The target is ribonuclease P protein component 1 from an archaeon, Candidatus Lokiarchaeota, and the sequence shown may be one domain of it. Ribonuclease P is the enzyme that trims the leading end of precursor transfer RNAs.

Target sequence: MKIKPRNIINQKLIGLRVQVLSVHNNLPKWEGLIIDETKNLFIISEKNKKKEIRIPKNGNLFRFYVKNKIIEVNGSLLIGRPEYRIKMKRKY

The site is a mixed surface. Strand residues R63, K69, I70, I71, E72 and V73 run through it, with charged and greasy side chains close together. P5 and I8, in loops, and L77, in a helix, add a nonpolar patch. Loop residues N25, L27 and P28 form another edge, with K29 and K47 nearby.

The binder is a nanobody, a single antibody domain. Its CDR3 loop lies along the strand residues and the nonpolar patch, CDR2 covers the N25 to K29 edge, and the framework reaches K47. Numbering simply counts along each chain shown, not by an antibody scheme.

Starting design: QVQLQESGGGLVQAGGSLRLSCAASGSISSISSMGWYRQAPGKEREFVAGINRSGNTRYADSVKGRFTISRDNDTVYLQMNSLKPEDTAVYYCAAELRQNGGPTFVIEYWGQGTQVTVSS

A model of the two together, with the target as the first chain:
């Protein structure tokens, strides 16, 4: 299945390149690869790969790099353990 | 729909200063933020500095204290002080359109780039 804005909240996100921005000012804060995920956090291997950082889903916007496109998602929509989030009902 | 025109690049000795400008034109009312990225030979493009419509700014750690981003209407400036050889890169202006909070494709516009070369 192609990853699109309407289905991204139901996708497995580990392995995707991501840029993280603050919801308050929409300016970039971090970037790297998603290596793990919990209910409230992403674990991101920062771009230089020497450091893992734990980034809250709440309070941040996430830009996922998917092929030649970038999809931005408010982290509040991504709250939930991966196994439950993938199975959630779409709103529309 | 948005055009970005950069200027101000050039050759400068280490320790020197340059000021980059980026003028936005076209459908500019939808721009939510503008910023600067740079790409050195053989490296990936990296974020340098950004500014939103409210005047909030953010800087990459490598340039904090040395670079200052500012905005006058729809022209964005990057004042680069205390330049180092590692700042040598093509600098790109970027503009992003308004985000609505739901999942969406990001729409970005890019300038053509301006070369900054810092010699030792």
């Amino acid at each position: 299945m192609k990853i699109k804005p309407r289905n991204i909240i139901n996708q497995k996100l580990i392995g995707l390149r991501v840029q993280v921005l603050s919801v308050h000012n929409n300016l970039p804060k971090w970037e790297g690869l998603i290596i793990d995920e919990t209910k409230n956090l992403f674990i991101i291997s920062e771009k230089n790969k020497k450091k893992e950082i734990r980034i809250p889903k709440n309070g941040n916007l996430f830009r996922f790099y998917v092929k030649n496109k970038i999809i931005e998602v408010n982290g509040s929509l991504l709250i939930g353990r991966p196994e439950y989030r993938i199975k959630m009902k779409r709103k529309y | 729909q948005v055009q970005l025109q950069e200027s101000g690049g050039g050759l400068v000795q280490a320790g020197g200063s340059l000021r980059l400008s980026c003028a936005a034109s076209g459908s500019i009312s939808s721009i939510s933020s503008m910023g600067w990225y740079r790409q050195a030979p053989g490296k990936e493009r990296e974020f340098v500095a950004g500014i939103n419509r409210s005047g909030n700014t953010r800087y990459a750690d490598s340039v904090k204290g040395r670079f200052t981003i500012s905005r006058d209407n729809d022209t964005v400036y990057l004042q680069m002080n205390s330049l180092k050889p590692e700042d040598t890169a093509v600098y790109y202006c970027a503009a992003e359109l308004r985000q609505n909070g739901g999942p969406t494709f990001v729409i970005e516009y890019w300038g053509q780039g301006t070369q900054v070369t810092v010699s030792s």

Every structure here, and every gain, loss or tie, is a computed estimate, not a measurement. Whether any of these designs really binds is unknown. Each candidate is compared with the working design, the best so far.

What is the net effect on binding when the working design takes P103->I and T104->A, neighbors in CDR3?

Result: a predicted net loss in binding, so the working design stays. Before, P103 rests on the target's P5, I8, V73 and L77, while T104 shares a backbone-to-backbone hydrogen bond with E72. For the new pair the model settles on no reliable placement, so the contacts cannot explain the loss or say which mutation causes it.

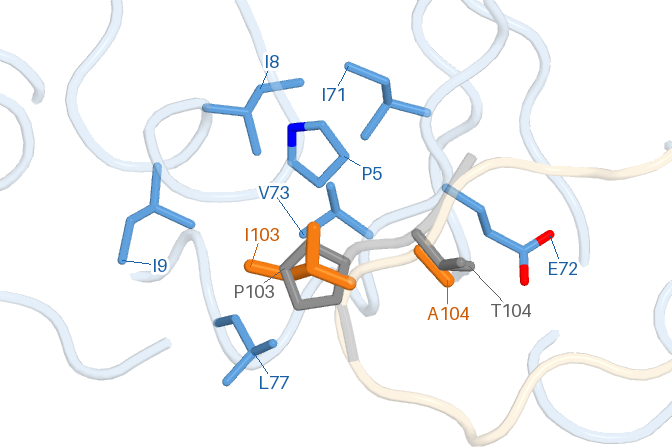
P103->I and T104->A in close-up, with the old side chains gray, the new ones orange and target residues including P5, I8, E72, V73 and L77 blue. The close-ups each come from a single predicted structure, whose polar contacts are dashed; the text counts only contacts that most of the models share.

Quick check on P103->I again, this time with E108->Q, also in CDR3: gain, loss or wash?

Result: a predicted gain, and this becomes the working design. I103 keeps the neighbors P103 had and adds I9. Q108 gives up a salt bridge with R63 and rests on I70 instead, while E96 is still there to pair with R63. G102 gains a backbone hydrogen bond with N74, and Q99 leaves E72. A likely reason is that isoleucine offers the nonpolar patch more greasy surface, though the two mutations are not separated.

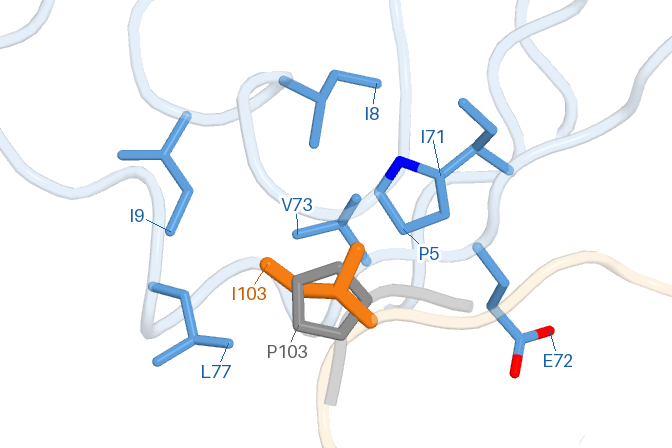
P103->I in close-up, with target residues P5, I8, I9, I71, E72, V73 and L77.

Does I103->Y, on its own, give the target a stronger partner than the working design?

Result: no, a weaker one by prediction, and the working design stays. Y103 touches the same target residues as I103: P5, I8, I9, V73 and L77. The contact list therefore doesn't explain the loss. One inference is that tyrosine, bulkier and tipped with a polar hydroxyl, suits this greasy patch less well.

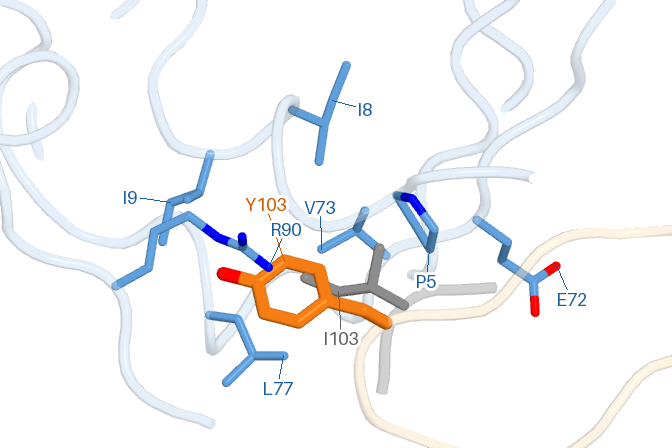
I103->Y in close-up, with target residues including P5, I8, I9, V73 and L77.

If S54->R in CDR2 and G102->L in CDR3 are made together, is the result a stronger or a weaker binder?

Result: stronger, the model predicts, and the pair is carried forward. S54 has no lasting contact with the target; R54 hydrogen-bonds to the backbone of H24. L102 keeps the backbone bond with N74 that G102 had, and its new side chain covers N74 and L77. Added nonpolar contact at L77 plausibly helps, but the gain belongs to the pair.

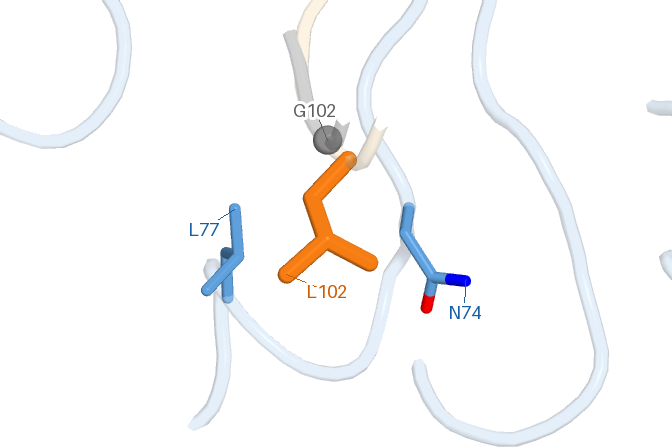
G102->L in close-up, with target residues N74 and L77.

Do L102->Y and T104->S make the association less stable?

Result: no, predicted stability is about the same, and the working design is kept. Y102 holds the same contacts with N74 and L77, and S104 keeps the backbone bond with E72. R54 loses its bond to H24 at no visible cost. Tyrosine probably has enough nonpolar surface to do leucine's job here.

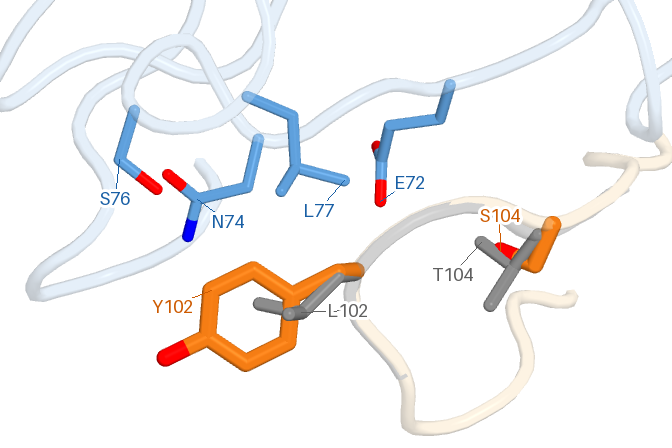
L102->Y and T104->S in close-up, with target residues E72, N74, S76 and L77.

What is the net effect of R98->L plus I103->E, both in CDR3?

Result: a large predicted net loss, so neither is kept. In the working design R98 forms a salt bridge with E72 and lies against N26, despite sitting near the like-charged R63. I103 covers P5, I8, V73 and L77. The candidate has no dependable modelled pose. The likely trouble is lost charge pairing at E72, a charge placed against a greasy patch, or both.

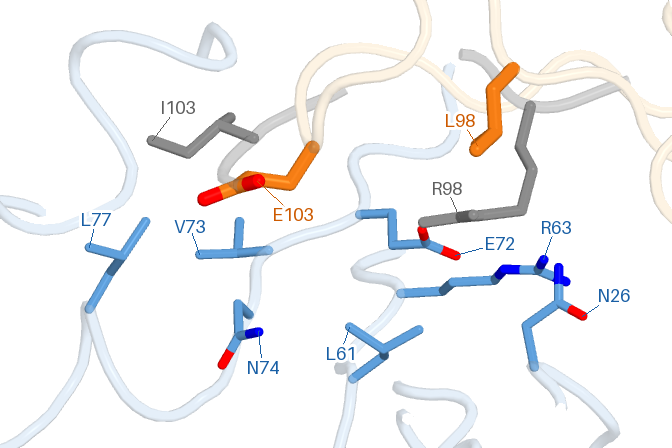
R98->L and I103->E in close-up, with target residues including N26, R63, E72, V73 and L77.

Quick check on F105->T with V106->D, side by side in CDR3: gain, loss or wash?

Result: a predicted loss, and a large one; the working design stays. F105 lies on P5, K69 and I71. V106 covers R63, I70 and E72 and shares a backbone hydrogen bond with I70. Again the candidate's pose can't be trusted. Both mutations remove nonpolar surface, a plausible reason, but their shares can't be told apart.

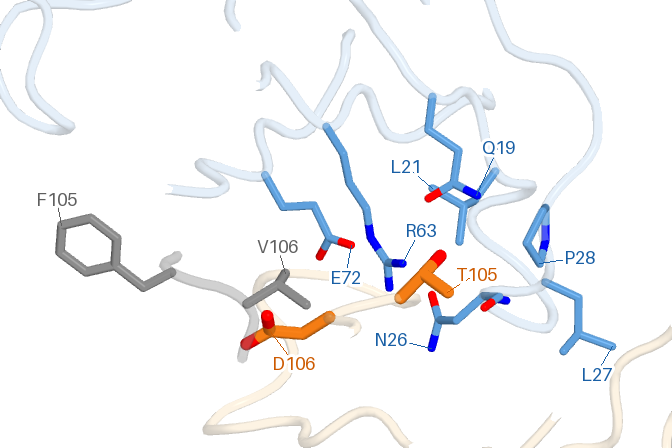
F105->T and V106->D laid onto the earlier design's pose, with target residues including L27, P28, R63 and E72.

Do E96->L and L102->D, at two points in CDR3, give the target a stronger partner?

Result: no, a far weaker one by prediction, and the working design stays. E96 has a salt bridge with R63; L96 can only lie against it. D102 retains the listed contacts with N74 and L77. Elsewhere N56 leaves N25, V106 leaves R63 and Q108 leaves I70. Losing the negative charge opposite R63 is a reasonable suspect, but L102->D may share the blame.

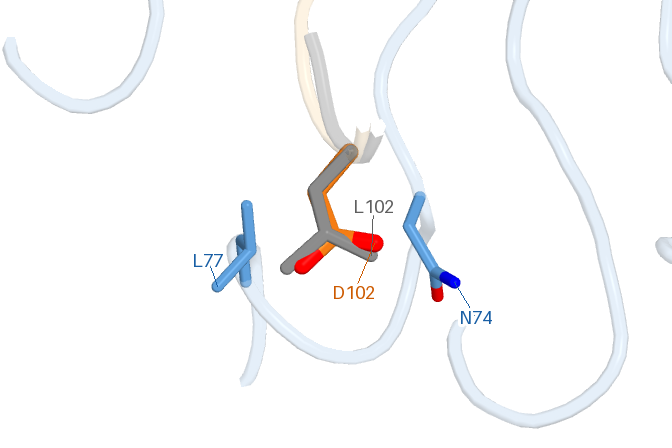
L102->D in close-up, with target residues N74 and L77.

If G50->S in CDR2 and I103->F in CDR3 are made, is the binder stronger or weaker?

Result: much weaker, according to the model, and the working design is unchanged. G50 only grazes L27, while I103 sits on P5, I8, V73 and L77. No reliable pose emerges, so the contacts don't show what fails. Phenylalanine's larger ring may fit the patch poorly, but G50->S is not cleared.

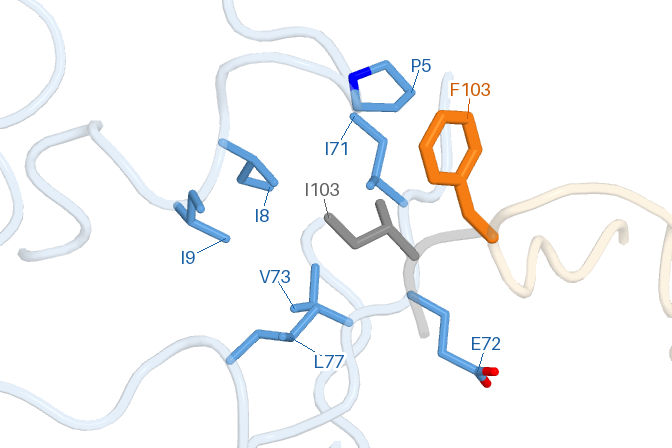
I103->F laid onto the earlier design's pose, with target residues including P5, I8, I71, V73 and L77.

Do R54->K and I103->L make the association less stable?

Result: yes, it is predicted to be less stable, and the working design stays. K54 makes no lasting contact where R54 bonded to H24's backbone. L103 holds P5 and picks up I71 but drops I8, V73 and L77. L102 also loses its backbone bond and packing at N74. R98 gains a bond to N26's backbone and T104 gains packing on E72, without making up the difference. Leucine is as greasy as isoleucine, so shape may matter at 103.

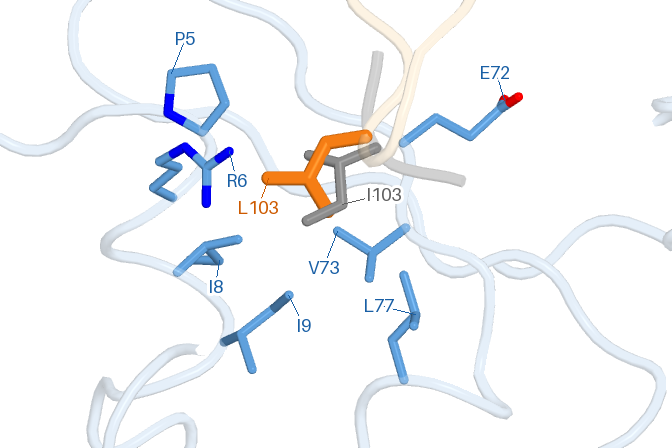
I103->L in close-up, with target residues including P5, I8, I9, V73 and L77.

What is the net effect of R54->H together with I103->M?

Result: a predicted net loss, with nothing carried forward. H54 has no steady contact with the target. M103 stays on P5 and V73 but leaves I8 and L77. Methionine is nonpolar but longer and more flexible than isoleucine, which may explain the thinner coverage. The share due to position 54 is unknown.

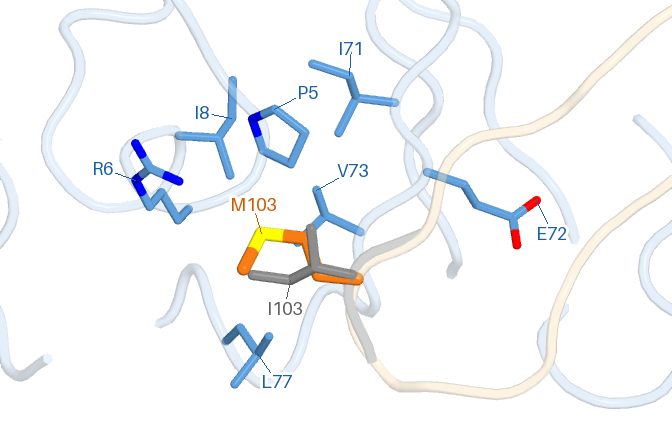
I103->M in close-up, with target residues including P5, I8, I71, V73 and L77.

Quick check on F105->E alone in CDR3: gain, loss or wash?

Result: a predicted gain, and E105 joins the working design. F105 lies on P5, K69 and I71. E105 stays on P5, gives up I71 and forms a salt bridge with K69. R54 loses its bond to H24, yet the design still improves. Opposite charges meeting at K69 are the likely reason.

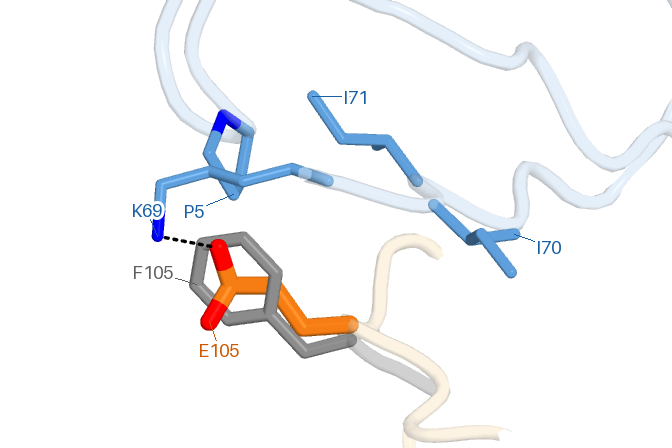
F105->E in close-up, with target residues P5, K69, I70 and I71.

Does E96->R give the target a stronger partner than the working design?

Result: no, a far weaker one is predicted, and E96 stays. R96 swaps the salt bridge with R63 for one with E72 and also touches L21 and N26. But it places a positive charge beside the positive R63, and that repulsion is the likely problem. In the framework, K43 and E44 lose their contacts with N48.

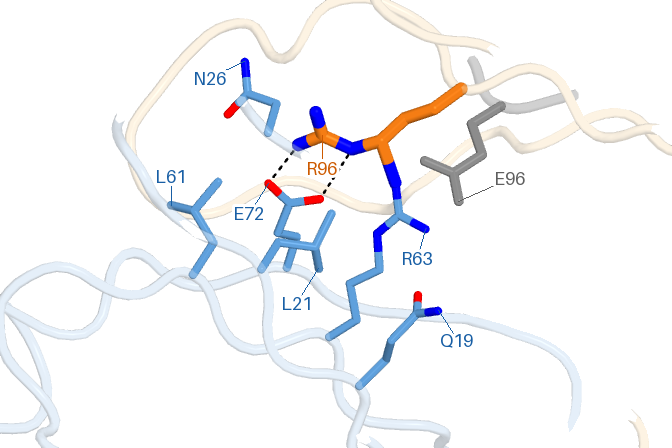
E96->R in close-up, with target residues including L21, N26, R63 and E72.

If N56->Q is made in CDR2, is the result stronger or weaker?

Result: neither; the model expects it to be comparable, and the working design is kept. Q56 rests on N25 just as N56 does, and R54 regains its bond to H24's backbone without a visible benefit. The two side chains are both polar and uncharged, differing mainly in length, so a tie is unsurprising.

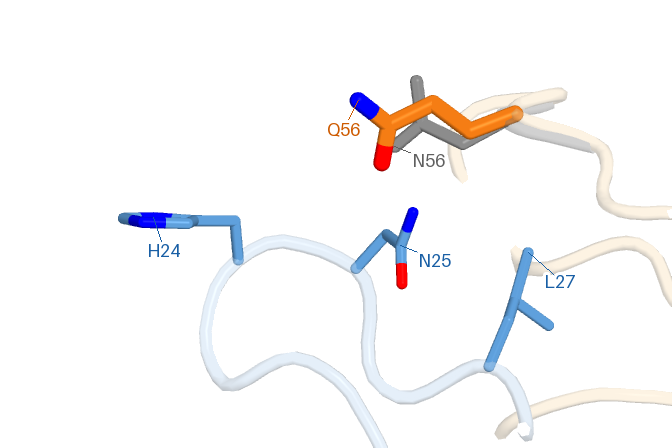
N56->Q in close-up, with target residues H24, N25 and L27.

Do N56->Y in CDR2 and V106->F in CDR3 make the association less stable?

Result: yes, much less stable by prediction, so both are dropped. Y56 still rests on N25. F106 keeps R63, I70 and the backbone bond with I70, but loses E72. Q108 leaves I70, and K43 and E44 leave N48. Phenylalanine may be too bulky where valine fits, though N56->Y could contribute.

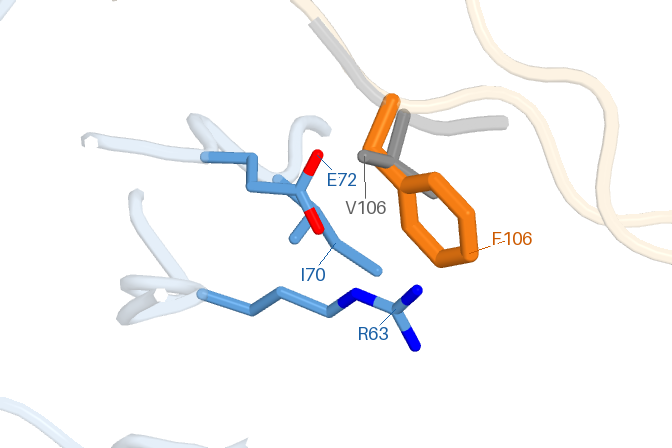
V106->F in close-up, with target residues R63, I70 and E72.

What is the net effect of G55->D and N56->Q, adjacent in CDR2?

Result: no net effect is predicted, and the working design stays. Position 55 has no steady contact with the target before or after, and Q56 keeps to N25. K43 leaves N48 without visible cost. An added charge that meets nothing in particular would be expected to change little.

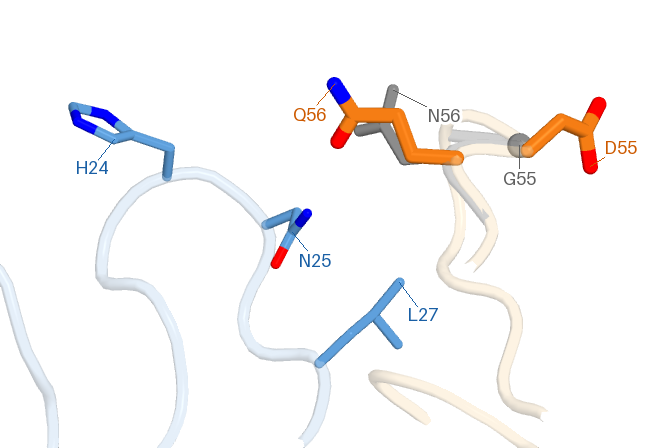
G55->D and N56->Q in close-up, with target residues H24, N25 and L27.

Quick check on L102->G with T104->S in CDR3: gain, loss or wash?

Result: a loss, predicted to be large, and L102 stays. G102 keeps the backbone bond with N74 but has no side chain to cover N74 and L77. S104 keeps its backbone bond with E72. Since T104->S also appears in the L102->Y candidate, which ties, suspicion falls on the missing leucine, without proof. K43 and E44 also lose N48.

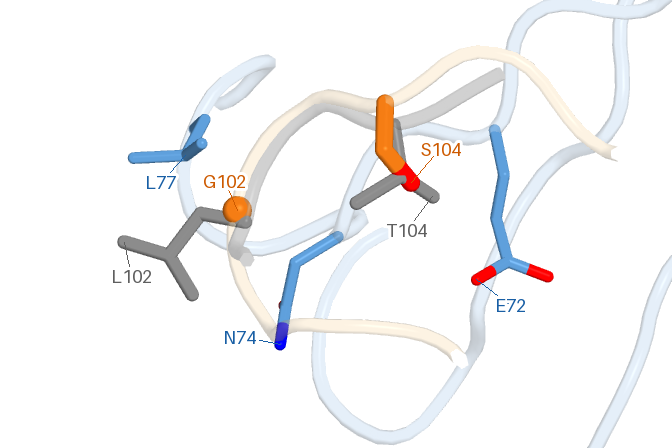
L102->G and T104->S in close-up, with target residues E72, N74 and L77.

Do R58->V in CDR2 and I103->L in CDR3 give the target a stronger partner?

Result: no, a weaker one by prediction, and the working design stands. R58 lies along L27 and K29; V58 touches L27 and P28. L103 keeps only I71, losing P5, I8, V73 and L77. E105 gains packing on K69 and I71, but Y37 loses a hydrogen bond to Q19, and K43 and E44 lose packing on N48 and K47. Leucine's different shape may again be at fault, with R58->V a possible partner in the loss.

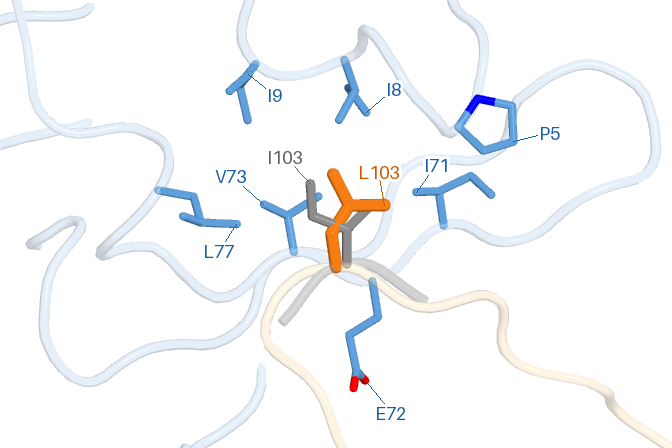
I103->L in close-up, with target residues including P5, I8, I71, V73 and L77.

The best design overall is therefore the starting one with P103->I, E108->Q, S54->R, G102->L and F105->E. It is predicted to be far better than the start, and its interface is modelled with moderate confidence.

Final design: QVQLQESGGGLVQAGGSLRLSCAASGSISSISSMGWYRQAPGKEREFVAGINRRGNTRYADSVKGRFTISRDNDTVYLQMNSLKPEDTAVYYCAAELRQNGLITEVIQYWGQGTQVTVSS

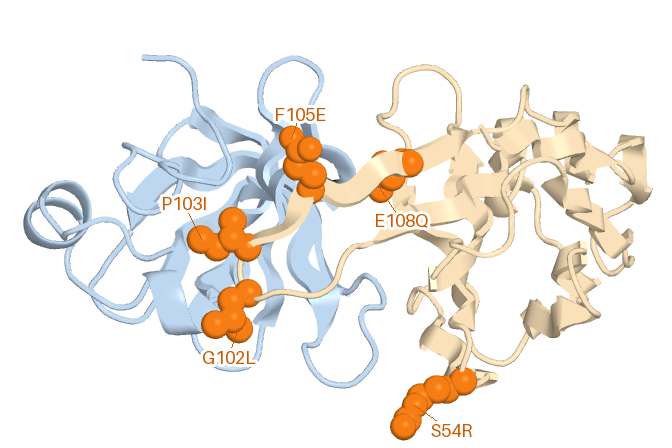
The whole final complex, with the target pale blue, the binder pale orange and the side chains that differ from the start shown as orange spheres.

What does this target want from a binder? The predictions favor a CDR3 that matches greasy to greasy and charge to opposite charge. At 103, facing P5, I8, V73 and L77, they favor isoleucine. Tyrosine is weaker on its own, and leucine, methionine, phenylalanine and glutamate appear only in losing pairs. At 102, beside N74 and L77, a side chain with nonpolar surface is favored: leucine or tyrosine, rather than glycine or aspartate.

Charge matters just as much. A negative residue at 96 suits R63, and reversing it is predicted to be very costly. Glutamate at 105 suits K69. Arginine at 98 pairs with E72 and is probably worth keeping, though its only replacement came with another change. V106 also looks best left alone, with the same caution. At 104, serine seems tolerated, while alanine appears only in a losing pair.

CDR2 is more forgiving in places: asparagine and glutamine at 56 are predicted to be equivalent. The bond from R54 to H24 comes and goes without tracking the outcome, so it is a poor thing to design around. Above all, avoid a positive charge beside R63, and be wary of polar, charged or ill-shaped side chains on the nonpolar patch, even when they seem to touch the same residues.